Scientist: How does a small helical protein grip a surface where greasy side chains lie among lysines and arginines? It has to cover the hydrocarbon without stranding the charges. That is the problem posed by this site on a rubrerythrin diiron-binding domain-containing protein from a Spirochaetota bacterium.

The target sequence is: MSKPFRKILVKLILEKAIMFEENSYRFYESALSMTASGDAADLLNKLLAAELRHRLKLEEIQNTGELETKTAYISGRDKPDQDEELDMISRGWPVLNPRSSREEILEVALAREKSACSFYNNLYEKSRIKIAEELFGMLAREESEHVIWISEVINGITR

The starting design, a 79-residue minibinder, is: NNGKTPKERFEEILAEFADDLIYFHEIMAFLYGEELKTPQEVLDAMEYIVKTPLKDDFNPEEKLALAILFSIFKRIAAQ

This is the structural model for those sequences.
């Protein structure tokens, strides 16, 4: 496979990863709007900031490889609530609503972060490009940290 | 030519890039669906990519490479 084939593949992977991060950001934004101040709101703010950092990092990598142009309009066009392309795990997530409890919100957050960890671990294991392997390995480790953060709040552990 | 038919040359190209084509198929199946098991299914997924706004992000060299990939899978699927 020539260099252009690898470039196509890298573009497709980054596009899906950016869409995944934007969908996660929108979930935490919505969850935060439904959550009273306290440890759950503090956690959701940390997760929201982390997902934004991940998206910005992926977009930076997309741009520096002459993989260009942010895909923000794709993310905006493909709103996460009903976008089949964002359902990478083929799983039905519980739908949050204004009556969702703190426990329901945290359990959905936990499931989504486990899914994110699985997504990046699969990309890590499938990578044949060293810099992509390092990127996805790092992202997988960060998503596993998010699982720990959520678990600690669910279990009432303050760190 | 050098004693090779166009079909024989194409088969040599497929053998040369076989690992890359297998890897491309594996990643496509992961990104777009677990049911991409046949060349025709990969071709259908590639047609989806061509119809989305993502195709506008490809430069001319990348568009040519995509067209070549499309032609390869189309020929394989016709066998």
């Amino acid at each position: 496979m020539s260099k252009p084939f690898r470039k196509i593949l890298v573009k497709l992977i980054l596009e899906k990863a950016i869409m995944f991060e934007e969908n996660s950001y929108r979930f935490y934004e919505s969850a935060l709007s439904m959550t009273a101040s306290g440890d759950a709101a503090d956690l959701l703010n940390k997760l929201l900031a982390a997902e934004l950092r991940h998206r910005l990092k992926l977009e930076e990598i997309q741009n520096t490889g002459e993989l260009e142009t942010k895909t923000a309009y794709i993310s905006g066009r493909d709103k996460p609530d009903q976008d089949e392309e964002l359902d990478m795990i083929s799983r039905g997530w519980p739908v949050l609503n204004p009556r969702s409890s703190r426990e329901e919100i945290l359990e959905v957050a936990l499931a989504r972060e486990k899914s994110a960890c699985s997504f990046y671990n699969n990309l890590y294991e499938k990578s044949r490009i060293k810099i992509a392997e390092e990127l996805f390995g790092m992202l997988a480790r960060e998503e596993s940290e998010h699982v720990i953060w959520i678990s600690e709040v669910i279990n009432g552990i303050t760190r | 030519n050098n004693g090779k038919t166009p079909k024989e040359r194409f088969e040599e190209i497929l053998a040369e890039f076989a690992d890359d084509l297998i890897y491309f198929h594996e990643i496509m199946a992961f990104l777009y669906g677990e049911e991409l098991k046949t060349p025709q299914e990969v071709l259908d997924a590639m047609e989806y990519i061509v119809k989305t706004p993502l195709k506008d992000d490809f430069n001319p060299e990348e568009k040519l490479a995509l067209a070549i990939l499309f032609s390869i899978f189309k020929r394989i699927a016709a066998q």

Colleague: Every structure and binding outcome here is computed, and none is measured. In the starting model, the binder's first helix lies against the target's Leu9, Leu12, Ile13, Phe119 and Leu123, with Lys16, Lys126 and Arg128 alongside. Its third helix meets the target's Pro4, Phe5 and Ile8. We compare each variant with the parent sequence, meaning the best design so far.

Scientist: What does E62D do, in the binder's third helix?

Colleague: Predicted affinity decreases. Glu62 rests against the target's Lys7 and Lys11 and forms a salt bridge with Lys11. Aspartate keeps the charge but is one methylene shorter, so it may reach less well. That is an inference, since the variant has no reliable pose.

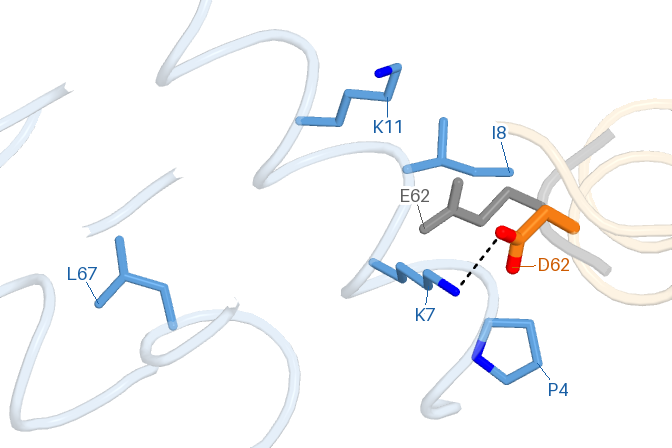
The E62D site with target Lys7, Ile8 and Lys11, showing the old side chain in gray, the new one in orange and target residues in blue. Only one of the repeated predictions is pictured each time, with dashes for its possible hydrogen bonds; some don't hold up in repeat predictions, and the text doesn't count them.

Scientist: And F24R, in the first helix?

Colleague: There is a large decrease in predicted affinity. Phe24 packs against the target's Leu9, while the arginine variant cannot be placed with confidence. Putting a positive charge against hydrocarbon, on an already basic surface, is probably costly.

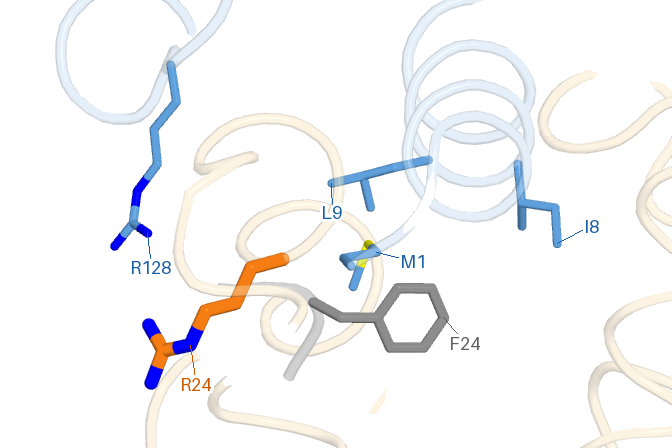
F24R laid onto the parent's pose, with target Ile8, Leu9 and Arg128.

Scientist: How does L31D fare, at the end of that helix?

Colleague: Predicted affinity decreases sharply. Leu31 nestles against the target's Leu12, Ile13 and Lys16. Aspartate might pair with the lysine in principle, but no convincing pose emerges. It likely sacrifices hydrophobic packing and forces a carboxylate to shed water.

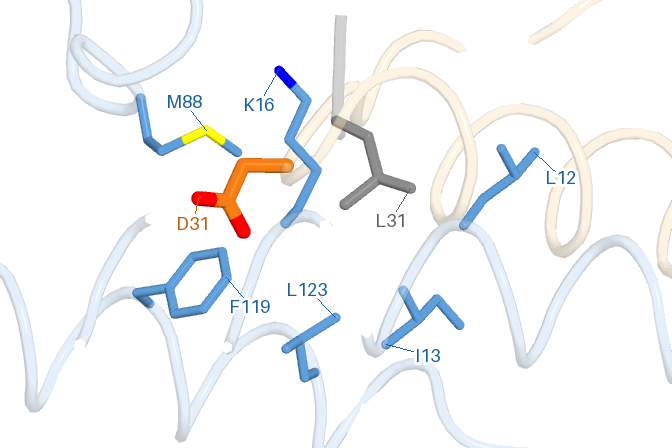
L31D laid onto the parent's pose, with target Leu12, Ile13 and Lys16.

Scientist: What about D19V, earlier in the same helix?

Colleague: It brings a decrease in predicted affinity. Asp19 only grazes the target's Arg128, but opposite charges can attract without close packing. Valine gives that up and is also a modest helix former. With the variant's pose uncertain, either explanation is tentative.

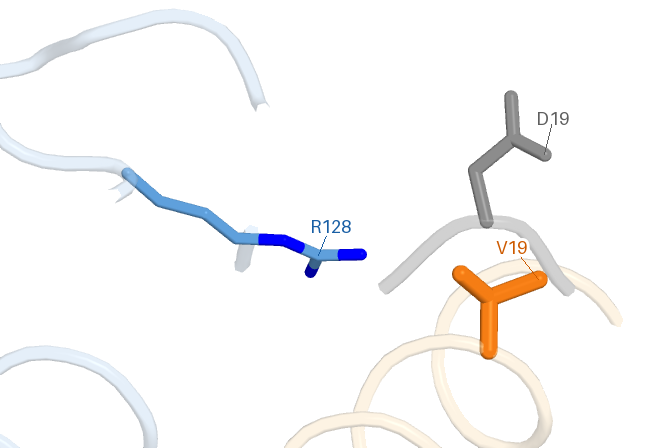
The D19V site beside target Arg128.

Scientist: What happens with A65K, in the third helix?

Colleague: Predicted affinity decreases. The small methyl group of Ala65 fits against the target's Pro4 and Phe5. A long, charged lysine may be hard to accommodate there, though the variant offers no dependable pose to check.

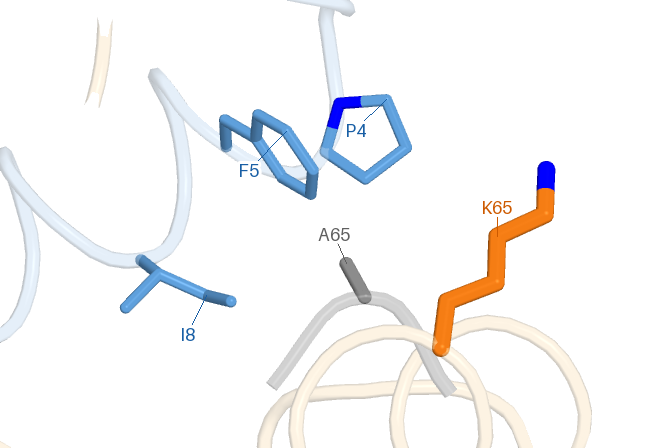
A65K laid onto the parent's pose, with target Pro4, Phe5 and Ile8.

Scientist: And Y32D, in the loop after the first helix?

Colleague: The decrease in predicted affinity is large, and the binding mode becomes uncertain. Tyr32 merely brushes the target's Lys16, which hardly explains so big an effect. Perhaps the loop suffers from losing a ring or gaining a negative charge.

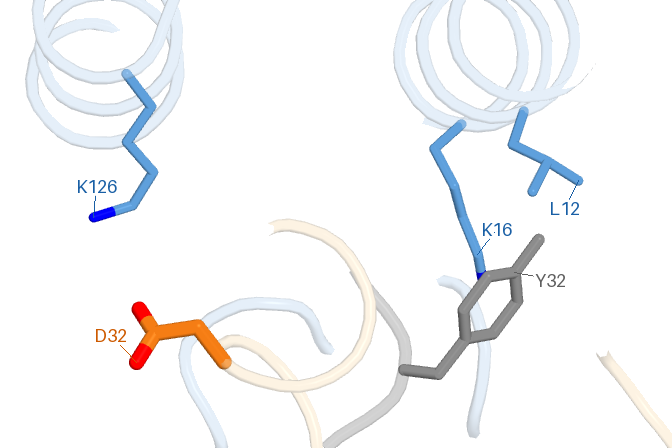
Y32D laid onto the parent's pose, with target Leu12, Lys16 and Lys126.

Scientist: What does I68F give, in the third helix?

Colleague: Predicted affinity increases. Ile68 makes only glancing contact with the target's Phe5, whereas Phe68 packs against it. The longer, flat side chain plausibly closes a gap and covers more of that aromatic ring. This variant becomes the parent sequence.

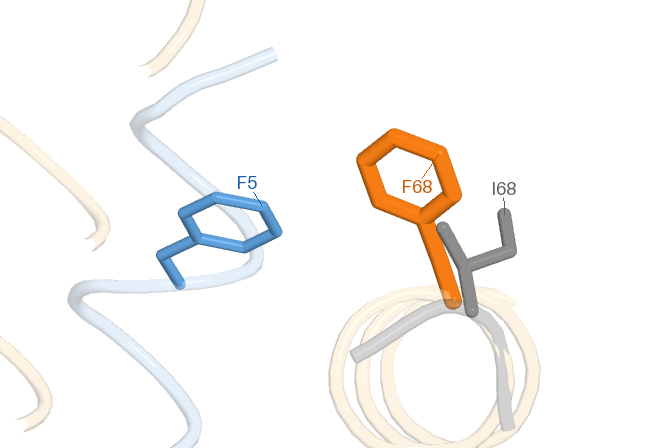
I68F beside target Phe5, with the old binder laid onto the new pose.

Scientist: How about L31F on that parent?

Colleague: Predicted affinity decreases. Like leucine, Phe31 touches the target's Ile13 and Lys16, but it loses Leu12 and reaches Phe119 instead. Hydrophobicity alone seems insufficient, and leucine's branched shape may fit this spot better. Leu31 stays.

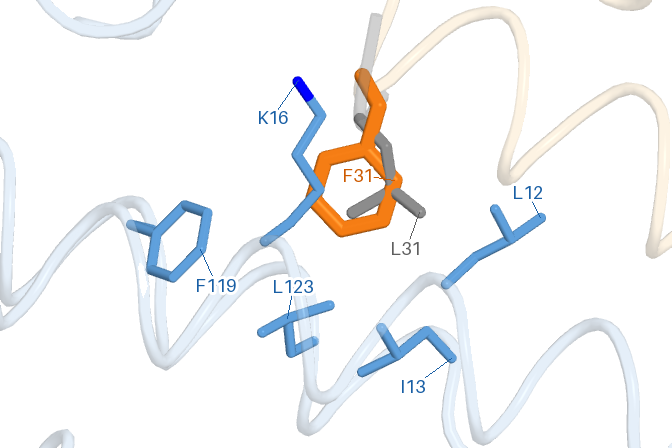
The L31F site with target Leu12, Ile13, Lys16 and Phe119.

Scientist: What comes of P53E, in the second helix?

Colleague: A large increase in predicted affinity. Neither Pro53 in this parent nor Glu53 in the variant touches the target consistently, but the pose shifts. The binder's Phe24 picks up the target's Met1 and Phe5, and its Met28 picks up Leu12. Meanwhile, the binder's Phe17 and Asp20 leave Phe5, and its Ile27 leaves Leu9. Glutamate restores the backbone NH that proline lacks and adds negative charge opposite a basic site, so helix geometry or long-range attraction could be responsible. The parent sequence now carries I68F+P53E.

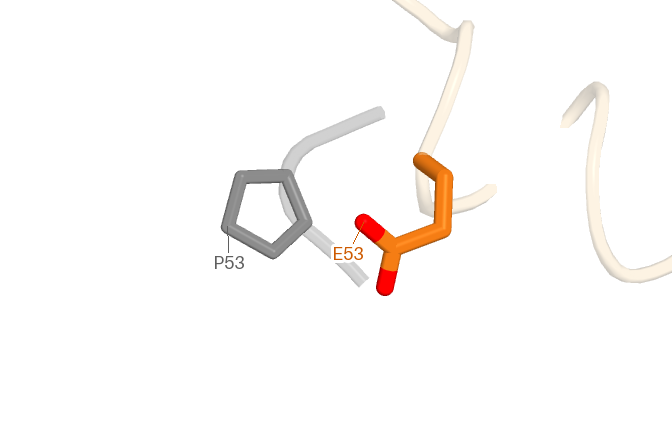
The P53E site, with no target residue close enough to be drawn.

Scientist: And E26D, in the first helix?

Colleague: Predicted affinity decreases steeply. In this parent, Glu26 simply lies against the target's Lys126. Asp26 keeps that contact and even forms a salt bridge. Elsewhere, however, the binder's Met28 loses the target's Leu12, and its Phe70 loses Ile8. Aspartate's short reach and lower helix propensity may disturb packing by more than the ion pair repays.

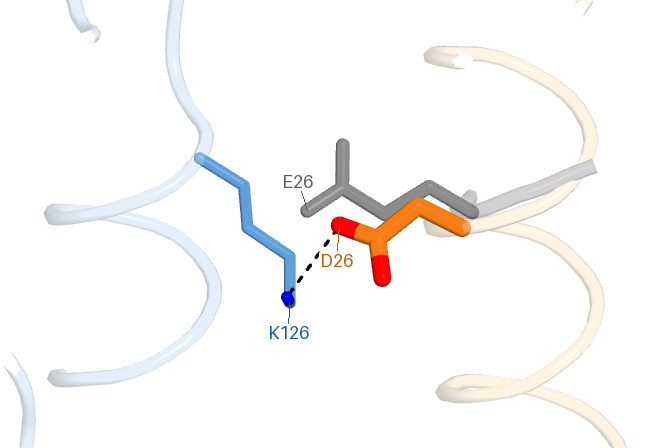
The E26D site beside target Lys126.

Scientist: What is the effect of I49G, in the second helix?

Colleague: It causes a large decrease in predicted affinity. Ile49 packs against the target's Leu12, and glycine has no side chain to replace it. The binder shifts: its Asp20, Tyr23 and Phe24 all leave the target's Met1. Asp20 gains the target's Phe5, Phe24 gains Ile8, and Tyr23 hydrogen-bonds to the backbone of Arg128, apparently without compensating. Glycine may also loosen the helix.

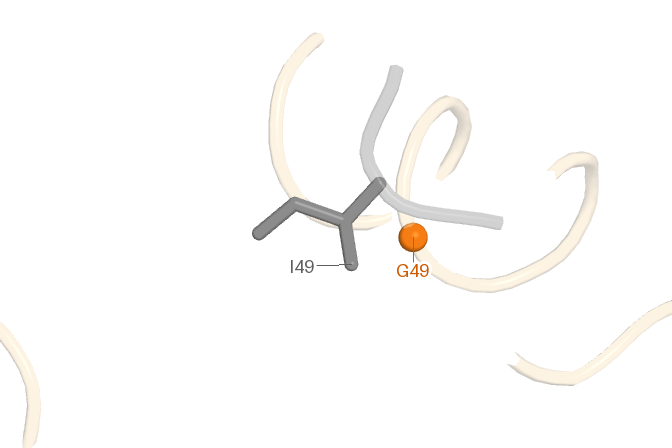
I49G with the old binder laid onto the new pose and no target residue close enough to be drawn.

Scientist: And Q40L, near the start of that helix?

Colleague: Predicted affinity increases. Neither glutamine nor leucine has a lasting target contact here, yet the pose moves. The binder's Asp20 now hydrogen-bonds to the target's Ser2, including its backbone, and packs against Phe5. The binder's Phe24, Met28 and Met46 give up the target's Met1, Leu12 and Phe5, respectively. Leucine may alter how the binder's helices settle, but the contacts do not show how. Q40L joins the parent sequence.

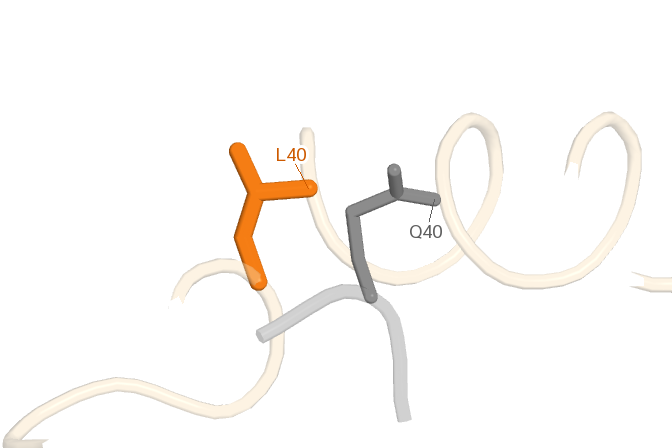
Q40L with the old binder laid onto the new pose and no target residue close enough to be drawn.

Scientist: How does Y32H compare, in the loop?

Colleague: Predicted affinity is essentially unchanged. Tyr32 skims the target's Leu12 and Lys16, while His32 holds no regular contact, and the binder's Glu34 also loses the target's Arg91. Those contacts look dispensable. Aspartate's penalty, on an earlier parent, may therefore reflect its charge or lack of a ring. The parent keeps Tyr32.

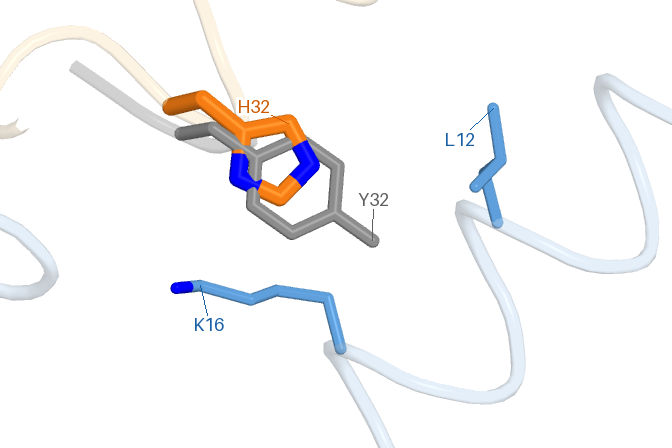
The Y32H site with target Leu12 and Lys16.

Scientist: What about L31Y, next door?

Colleague: Predicted affinity decreases substantially. Tyr31 retains leucine's backbone hydrogen bond to the target's Lys16, but trades packing on Leu12, Ile13 and Lys16 for Phe119 and Leu123, and hydrogen-bonds to the Leu123 backbone. The binder's Tyr32 gains Lys16, but its Phe30 loses Phe119 and Leu123, and its Tyr23 loses a hydrogen bond to the Arg128 backbone. The new ring seems to take over a patch that Phe30 already covers. Both aromatic replacements at position 31 abandon Leu12, which suggests that contact matters.

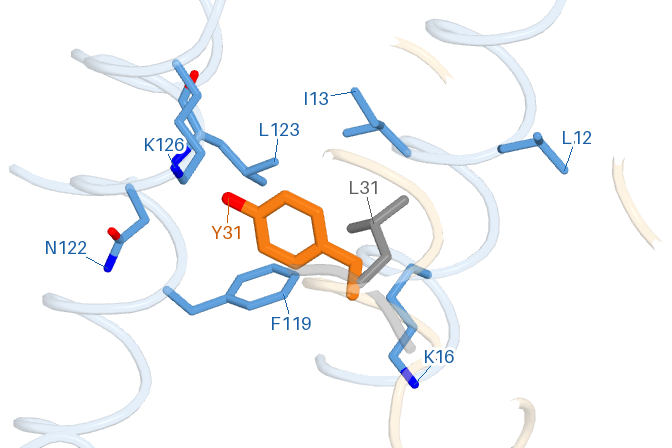
The L31Y site with target Leu12, Ile13, Lys16, Phe119 and Leu123.

Scientist: And F17P, in the first helix?

Colleague: The result is a large decrease in predicted affinity. Phe17 packs against the target's Phe5, whereas the proline variant has no trustworthy pose. Proline removes the aromatic ring and probably disrupts the helix, and this mutation cannot separate those effects.

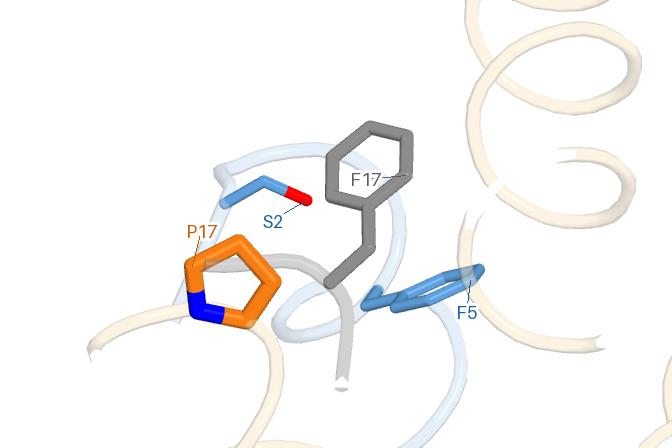
The F17P site with target Ser2 and Phe5.

Scientist: What does E34D do, in the loop after that helix?

Colleague: Predicted affinity stays about the same. Glu34 leans on the target's Arg91, and Asp34 on the neighboring Ser90. This peripheral loop contact seems to tolerate a shorter acid. The parent keeps Glu34.

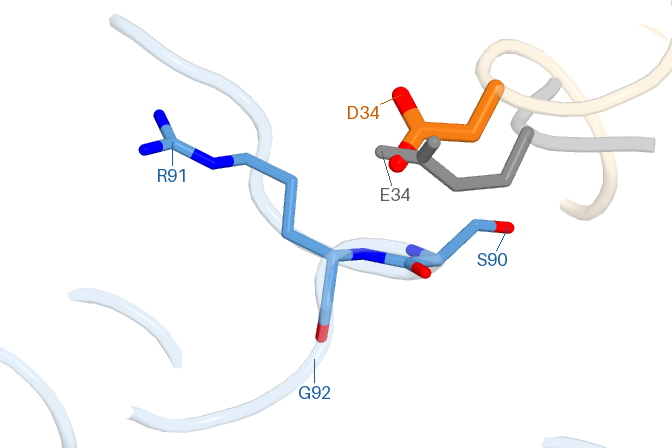
The E34D site with target Ser90, Arg91 and Gly92.

Scientist: Which design is best overall?

Colleague: The one carrying I68F+P53E+Q40L. It shows a large increase in predicted affinity over the start, with a confidently modelled interface.

Its sequence is: NNGKTPKERFEEILAEFADDLIYFHEIMAFLYGEELKTPLEVLDAMEYIVKTELKDDFNPEEKLALAFLFSIFKRIAAQ

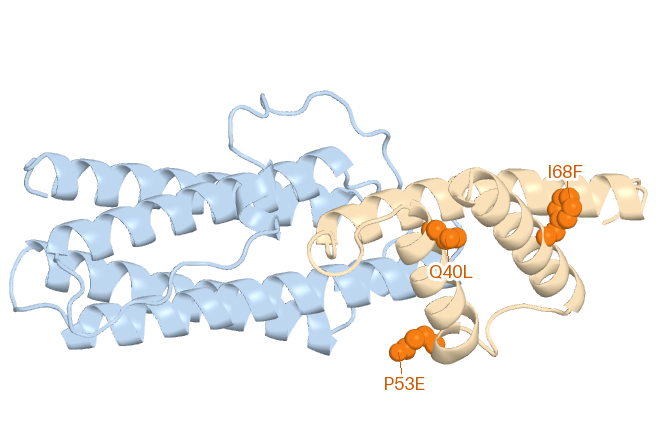
The whole final complex, with the target in pale blue, the binder in pale orange and the side chains that differ from the start as orange spheres.

Scientist: So what does this target want from a binder?

Colleague: The predictions favor a hydrophobic face on an intact first helix. The binder's Phe17, Leu21 and Phe24 gather around the target's Phe5, helped by Phe58 and Leu66 from further along the chain. Its Tyr23, Phe24 and Ile27 cover the target's Leu9, and its Phe30 covers Phe119 and Leu123. At binder position 31, leucine against the target's Leu12 and Ile13 is preferred to an acid or either ring tried. Binder position 49 favors isoleucine over glycine, and in the final model it meets the target's Ile8.

Around that face, the predictions favor acids. The binder's Asp19, Glu26, Glu53 and Asp57 pair with the target's Arg128, Lys126, Lys11 and Lys7, respectively, while its Asp20 hydrogen-bonds to Ser2. Contacts change with the pose, though: Glu53's salt bridge is absent when that mutation first appears, and Phe68 no longer packs on the target at the end. Leu40 is favored without touching the target at all.

The predictions argue against charges at binder positions 24, 31 and 65, aspartate at 32, shortening Glu26 or Glu62, and proline or glycine at the helical positions tried. They also disfavor gaining a salt bridge or hydrogen bond at the expense of existing hydrophobic packing.